# Reading the mutations of a minibinder against a Streptomyces anti-sigma factor antagonist

The target is an anti-sigma factor antagonist from Streptomyces.

Target sequence: MGTTADLSQGYRVIRATGELDILTTPLLAGKLAEAQRGNRIPYLVADLTDVTFMDCTALGPLCTTRARCLDRTGWLRLVYSGRAVGLLLRAVDLTGAFPRYATVDAARQGVASAGCH

Starting binder sequence: MSLKDLLPPPVYRSILVKLFRLAAEFLRRGDSDFMLVVRFPAAAVYVDPEARRVLEEFLEEEVEDPEIRERLRRAIREVGRASLRRLERAQQ

Predicted structure:
Amino acid sequence: MGTTADLSQGYRVIRATGELDILTTPLLAGKLAEAQRGNRIPYLVADLTDVTFMDCTALGPLCTTRARCLDRTGWLRLVYSGRAVGLLLRAVDLTGAFPRYATVDAARQGVASAGCH
Amino acid sequence: MSLKDLLPPPVYRSILVKLFRLAAEFLRRGDSDFMLVVRFPAAAVYVDPEARRVLEEFLEEEVEDPEIRERLRRAIREVGRASLRRLERAQQ
């Protein structure tokens, strides 16, 4: 079990930087929607490594996109290392849905960080 | 356009309480992560009467130190006001 997804059709990386709040979340939502468009299986990596603040307004698009990807047998994985994203996800009990990936390469391989910070 | 029109489904009461609790703890110990936890609930307090009620109930029930209570109330008011100004500028 646990075979790596077939990435022959590719995966997509959506990168965000700075602050994810009510002012910037619509941009993230648009990029996520564009990345999952089409008939191919959506394998998406949201790279939040350089995000310095994230609030609950960003959770909606992330959860919606995750559900849509899973419905089509794909996935949405998050790359984050800073305290901003991890603190929020822990506070709202979403670390199970969004386990931490340390790098984009780890995310595409499905190798989550040990200890699940 | 209002703050509620840009948010996902209504802000959950338990999330607000968890964030207020963390904000009070961080304020007491001078933790630099205070802004990471207070910014969203502060904005919610300014636009949502339910969030304002949750704040006042939280302060009365869980924050015994009147100095911390007033410092938190003041910080939330200031942060919430700044958030609304940012939203108003973006809508213009």
């Amino acid at each position: 079990m646990g075979t790596t997804a077939d990435l022959s059709q590719g995966y997509r990386v959506i990168r965000a930087t700075g602050e994810l709040d009510i002012l910037t979340t619509p941009l993230l939502a648009g990029k996520l929607a564009e990345a999952q468009r089409g008939n191919r299986i959506p394998y998406l990596v949201a790279d939040l490594t350089d995000v310095t603040f994230m609030d609950c307004t960003a959770l909606g698009p992330l959860c919606t996109t995750r559900a849509r990807c899973l419905d089509r047998t794909g996935w949405l994985r998050l790359v984050y290392s800073g305290r901003a994203v991890g603190l929020l996800l822990r506070a709202v009990d979403l670390t199970g849905a969004f386990p931490r990936y340390a790098t984009v390469d780890a995310a595409r391989q499905g190798v989550a960080s040990a200890g699940c910070h | 356009m209002s703050l509620k029109d840009l948010l996902p489904p209504p802000v959950y009461r338990s999330i607000l309480v968890k964030l207020f609790r963390l904000a009070a703890e961080f304020l007491r110990r001078g933790d630099s992560d205070f802004m990471l936890v207070v910014r969203f609930p502060a904005a919610a307090v300014y636009v949502d009467p339910e969030a304002r009620r949750v704040l006042e109930e939280f302060l009365e029930e869980e924050v015994e130190d009147p100095e911390i209570r007033e410092r938190l109330r003041r910080a939330i008011r200031e942060v919430g006001r700044a958030s609304l100004r940012r939203l108003e500028r973006a809508q213009q």

All structures and effects below come from a prediction model, not from measurements, and real binding may differ.

## Mutant 1: L6W, P10G, L36Q and A75L

The starting binder is our first template, the design on which a mutant is built and against which it is judged. Its loop residue L6 rests on target I22, and its L36, in helix 2, lies against target F53 and A84. Binder P10 and A75 have no lasting contact with the target.

Together, the four mutations are predicted to strengthen binding, and this mutant becomes the template. W6 spreads across target I22, T25, P26, T57 and P61, and its backbone forms a hydrogen bond with that of G60. Q36 keeps the old partners and adds target L87, while binder L7 settles against target C56. The broader contact may explain the gain, but no single mutation can take the credit.

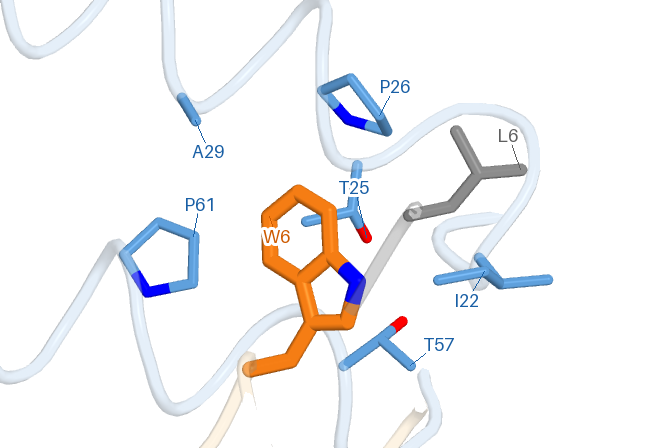
L6W near target I22, T25, P26, T57 and P61, with the old binder laid onto the new pose, the old side chain in gray, the new one in orange and target residues in blue. Only one of the repeated predictions is pictured each time, with dashes for its possible hydrogen bonds; only those that persist from model to model count as bonds in the text.

## Mutant 2: F26Y and R39M

Binder F26, in helix 1, touches target L87. Binder R39, in helix 2, forms salt bridges with target E19 and D21 and leans on F53.

This pair is predicted to weaken binding greatly, so the template stays. The model cannot place the mutant with confidence, leaving no new contacts to read. Tyrosine brings a polar hydroxyl to a hydrophobic contact and methionine removes a charge, but we cannot tell whether one change or the combination is responsible.

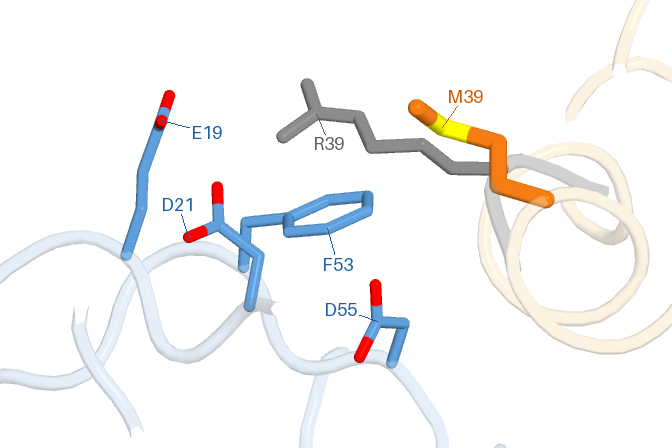
R39M beside target E19, D21, F53 and D55.

## Mutant 3: W6G, R39F, V45T and A90L

Binder W6 covers the target patch from I22 to P61, and R39 pairs with the target's acidic E19 and D21. Binder A90, in helix 4, meets target L23, while V45, in helix 2, has no regular partner.

Binding is predicted to be far weaker, and the mutant is discarded. Again there is no reliable model of the complex. Glycine removes the whole side chain at position 6 and makes the loop more flexible, which is a plausible cost, although the other three mutations may contribute.

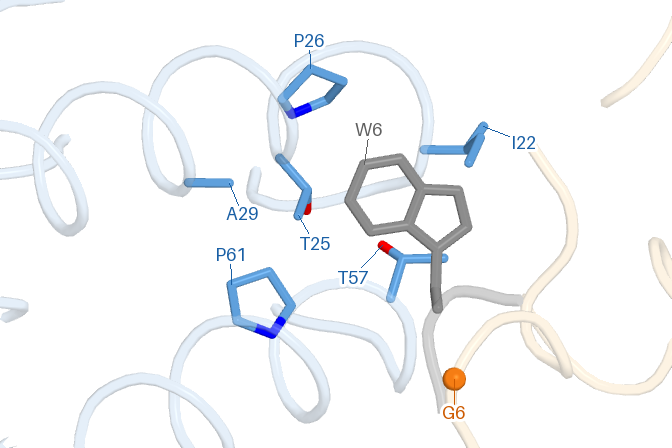
W6G near target I22, T25, P26, T57 and P61, with the mutant laid onto the template's pose.

## Mutant 4: L22M and V37L

Binder L22, in helix 1, sits against target A91, and binder V37, in helix 2, against target L87. Both mutations lengthen a hydrophobic side chain.

The prediction is weaker binding, so we keep the template. The new residues retain their partners and binder K18 gains target V92, but binder L3 loses target I22 and binder D33 loses target L87. Perhaps the longer side chains crowd this edge of the interface and shift the binder.

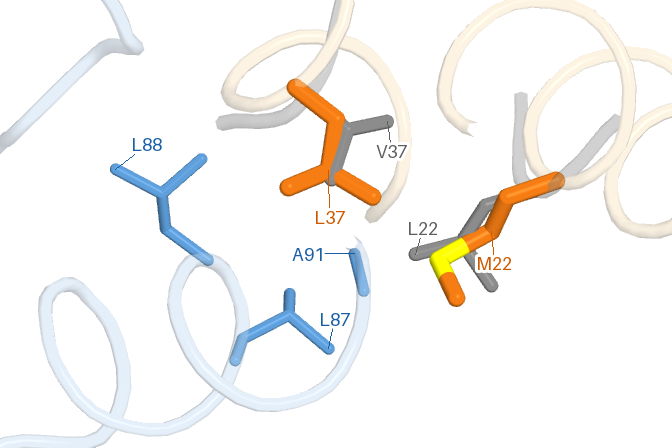
L22M and V37L facing target L87, L88 and A91.

## Mutant 5: R85E and L87I

Both positions belong to the binder's helix 4. R85 does not engage the target, whereas binder L87 lies on target I22 and L23.

These mutations are predicted to strengthen binding, and both are carried forward. I87 touches only target I22, and E85 stays out of contact. Elsewhere, binder K18 gains target V92 and binder M35 gains F53, while binder D33 loses target L87. Isoleucine, branched close to the backbone, may let the binder seat differently, or the charge reversal may act indirectly. The contacts do not settle it.

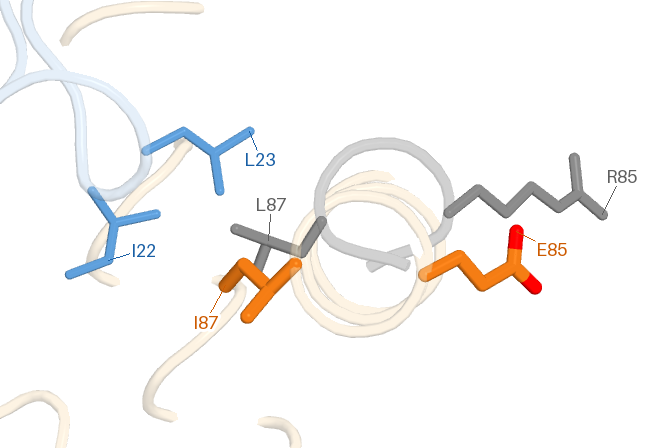
L87I and R85E, shown with target I22 and L23.

## Mutant 6: L7V and V37L

Binder L7, in the loop before helix 1, contacts target C56. In the present template, binder V37 has no persistent target partner.

A large loss of binding strength is predicted, and neither mutation is kept. V7 still reaches C56, and L37 only grazes target F53, M54, A84 and L88. Binder R86 gains a salt bridge to target E19, but binder M35 leaves F53, and binder Q36 loses the hydrogen bonds it makes in the template to the backbone of target M54 and A84.

Such bonds need precise geometry, which a bulkier neighbor could disturb. V37L also appears in mutant 4, so it is a suspect, though it is never tested alone.

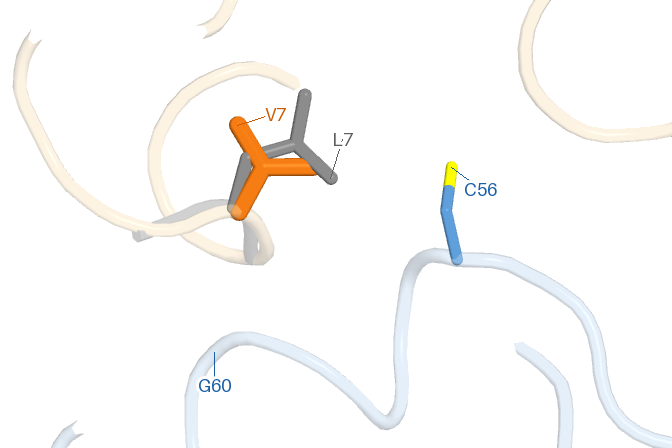
L7V next to target C56 and G60.

## Mutant 7: L55F

Binder L55 lies in helix 3 and has no sustained contact with the target.

Predicted binding is essentially unchanged, and the template remains. F55 does not reach the target either, so the aromatic ring presumably has nothing to add to the interface.

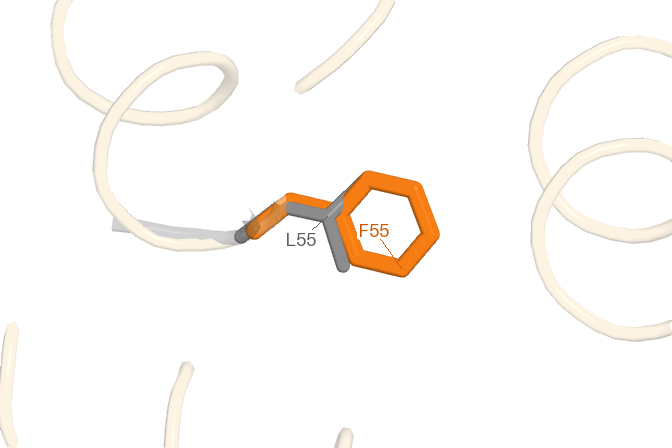
L55F, with no target residue close enough to draw.

## Mutant 8: L22A

Binder L22 rests against target A91. Alanine trims its side chain to a methyl group.

This single mutation is predicted to strengthen binding greatly, and it enters the template. A22 only brushes A91. Binder K18 now lies against target D93, while binder I15 loses target V92 and binder M35 loses F53.

The gain does not seem to come from more contact. More likely, leucine is too bulky here, and removing it lets helix 1 sit more comfortably. That reading also fits the weaker prediction for mutant 4, which has methionine at this position.

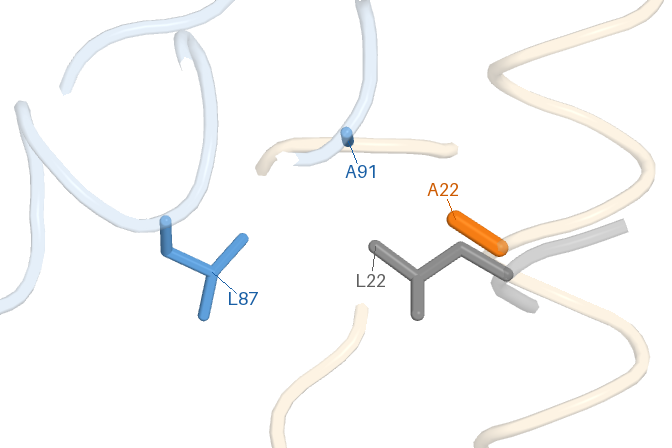
L22A opposite target L87 and A91.

## Mutant 9: W6L and V11L

Binder W6 now touches target I22, T25, P26 and T57, with its backbone hydrogen bond to G60. Binder V11, in the same loop, has no regular target contact. W6L restores the starting residue.

The pair is predicted to strengthen binding and gives us a new template. L6 keeps I22, T57 and the backbone bond but gives up T25 and P26. L11 has no lasting target contact, and binder M35 returns to target F53.

Tryptophan's extra reach is therefore dispensable in this setting. Leucine may fit better at position 6, or L11 may help shape the loop.

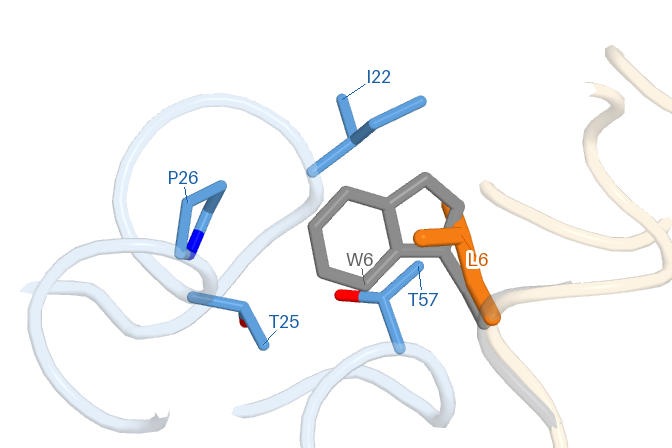
W6L among target I22, T25, P26 and T57.

## Mutant 10: L84R

Binder L84 is in helix 4 and does not engage the target.

The mutation leaves predicted binding about the same and is not adopted. R84 finds no partner. Nearby, binder R89 gains target L23, binder A90 moves from L23 to I22, and binder I87 loses I22. These exchanges appear to balance out.

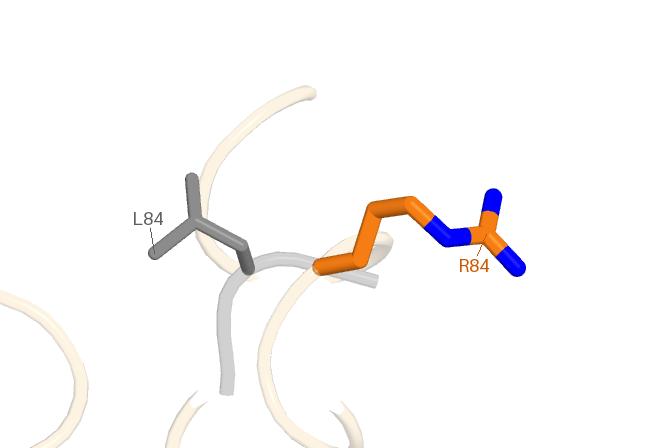
L84R, too far from the target for any of its residues to be drawn.

## Mutant 11: L7M and L19Q

Binder L7 touches target C56, and binder L19, in helix 1, touches both C56 and V92.

Here the mutations are predicted to weaken binding, so the template stands. M7 and Q19 keep the same partners, which points to the quality of the contacts. Glutamine probably pays a price for burying its polar amide against hydrophobic surface, although the more flexible methionine could also matter.

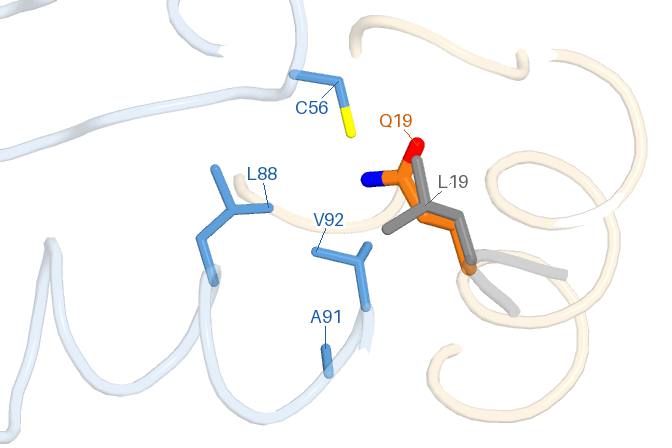
L19Q beside target C56, L88, A91 and V92.

## Mutant 12: K18T and R86N

Binder K18, in helix 1, lies along target V92 and D93 and forms a salt bridge with D93. Binder R86, in helix 4, forms one with target D21 and also rests on L23.

Much weaker binding is predicted, and the mutant is set aside. T18 only skims target A91 and V92, N86 hardly reaches L23, and binder M35 loses target F53. Lysine and arginine each offer a long hydrocarbon stem and a charged tip. The short, neutral replacements supply neither, which probably explains the loss, though we cannot divide it between the two sites.

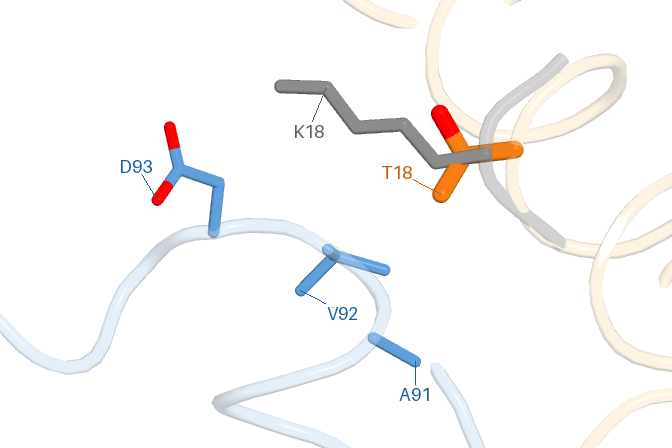
K18T near target A91, V92 and D93.

## Mutant 13: L6S, L7I, K18R and L19P

All four binder residues are at the interface. L6 touches target I22 and T57, L7 touches C56, K18 pairs with D93, and L19 covers C56 and V92.

The set is predicted to weaken binding severely and is dropped. No trustworthy placement of the binder emerges. Proline lacks the backbone NH that a helix uses for hydrogen bonding, so P19 may distort helix 1, and serine removes hydrophobic bulk at position 6. The milder L7I and K18R cannot be judged in this company.

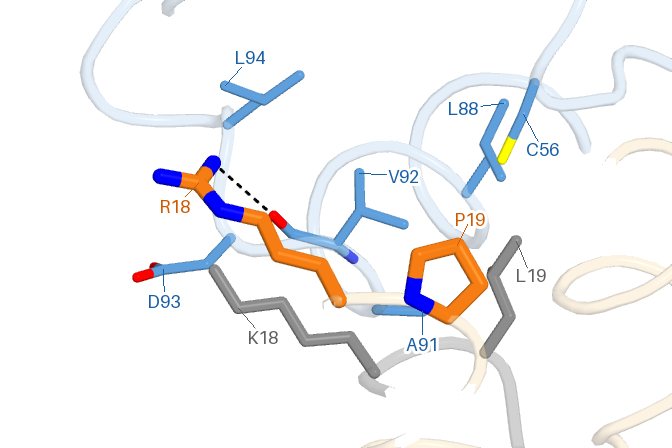
K18R and L19P with target C56, L88, A91, V92, D93 and L94.

## Mutant 14: R39I

In this template, binder R39 forms a salt bridge with target D21 and leans on F53.

Isoleucine makes little difference to predicted binding, and the template keeps arginine. I39 gives up those partners for target D55, and binder M35 loses F53. The salt bridge seems to contribute little overall, perhaps because pairing charges also means stripping water from them.

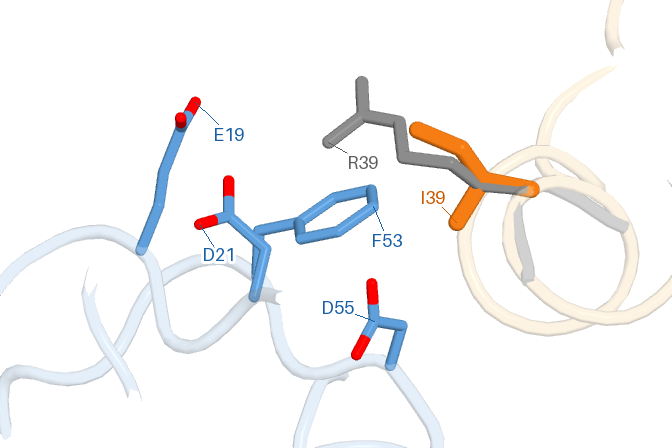
R39I beside target E19, D21, F53 and D55.

## Mutant 15: R39A

This mutation cuts binder R39, with its contacts to target D21 and F53, back to alanine.

Once more, predicted binding holds about level and the template is retained. A39 makes only glancing contact with target D55, so neither charge nor bulk seems necessary here. This cautions us against blaming the loss of R39 for mutants 2 and 3, although those use an earlier template and different replacements.

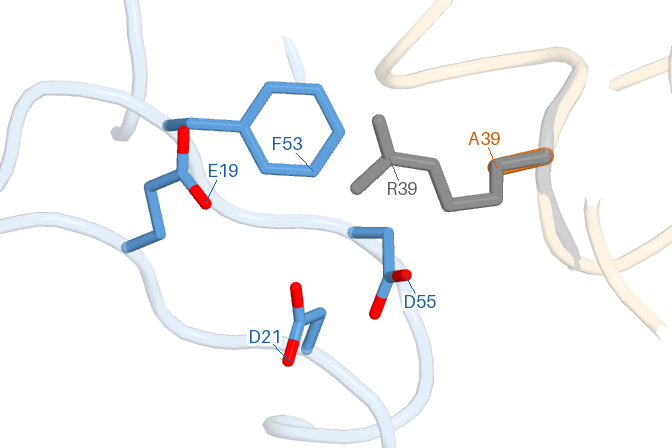
R39A near target E19, D21, F53 and D55.

## Mutant 16: L7P and M35K

Binder L7 contacts target C56, and binder M35, in helix 2, lies against target F53.

Together these changes are predicted to weaken binding sharply, and the template stays. Neither P7 nor K35 holds a contact with the target. Binder Q36 loses its contact and backbone hydrogen bond with target M54, and binder K18 no longer lies against D93. Proline may reshape the loop, while charged lysine is probably a poorer partner for F53 than methionine.

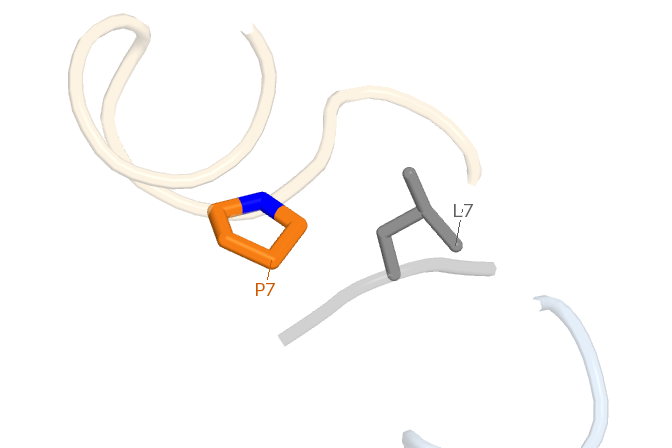
L7P with the old binder laid onto the new pose and no target residue near enough to draw.

## The best design

Mutant 9 is the best design overall, with a confidently modelled interface and far stronger predicted binding than the start. It carries P10G, V11L, L22A, L36Q, A75L, R85E and L87I.

Final binder sequence: MSLKDLLPPGLYRSILVKLFRAAAEFLRRGDSDFMQVVRFPAAAVYVDPEARRVLEEFLEEEVEDPEIRERLRRLIREVGRASLERIERAQQ

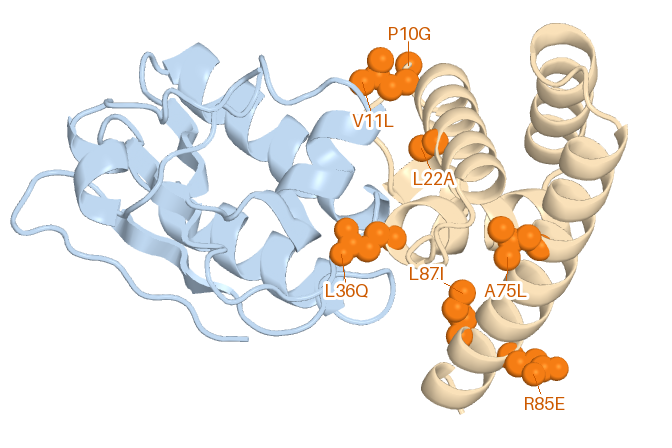
The whole final complex, with the target in pale blue, the binder in pale orange and the side chains that differ from the start as orange spheres.

## What this target wants from a binder

The predictions favor hydrophobic cover around target C56, supplied by binder L7, I15, L19 and F40. In the binder's loop, L6 meets target I22 and T57 and bonds through its backbone to G60, while P8 rests on L59, G60 and C63. Binder I87 and A90 add nonpolar contact with target I22 and L23, as M35 does with F53.

The favored polar residues have specific partners. Binder Q36 hydrogen-bonds to the backbone of target M54 and A84, and the long, positive K18 and R86 reach target D93 and D21. Binder position 39 is more forgiving, accepting isoleucine or alanine with little predicted change.

The clearest single preference is for a small residue, alanine, at binder position 22, opposite target A91. On the less certain evidence of combined mutations, the predictions argue against a larger residue at binder position 37, glycine or serine at 6, replacing the leucines at 7 and 19, lysine at 35, and short, neutral side chains at 18 and 86 together.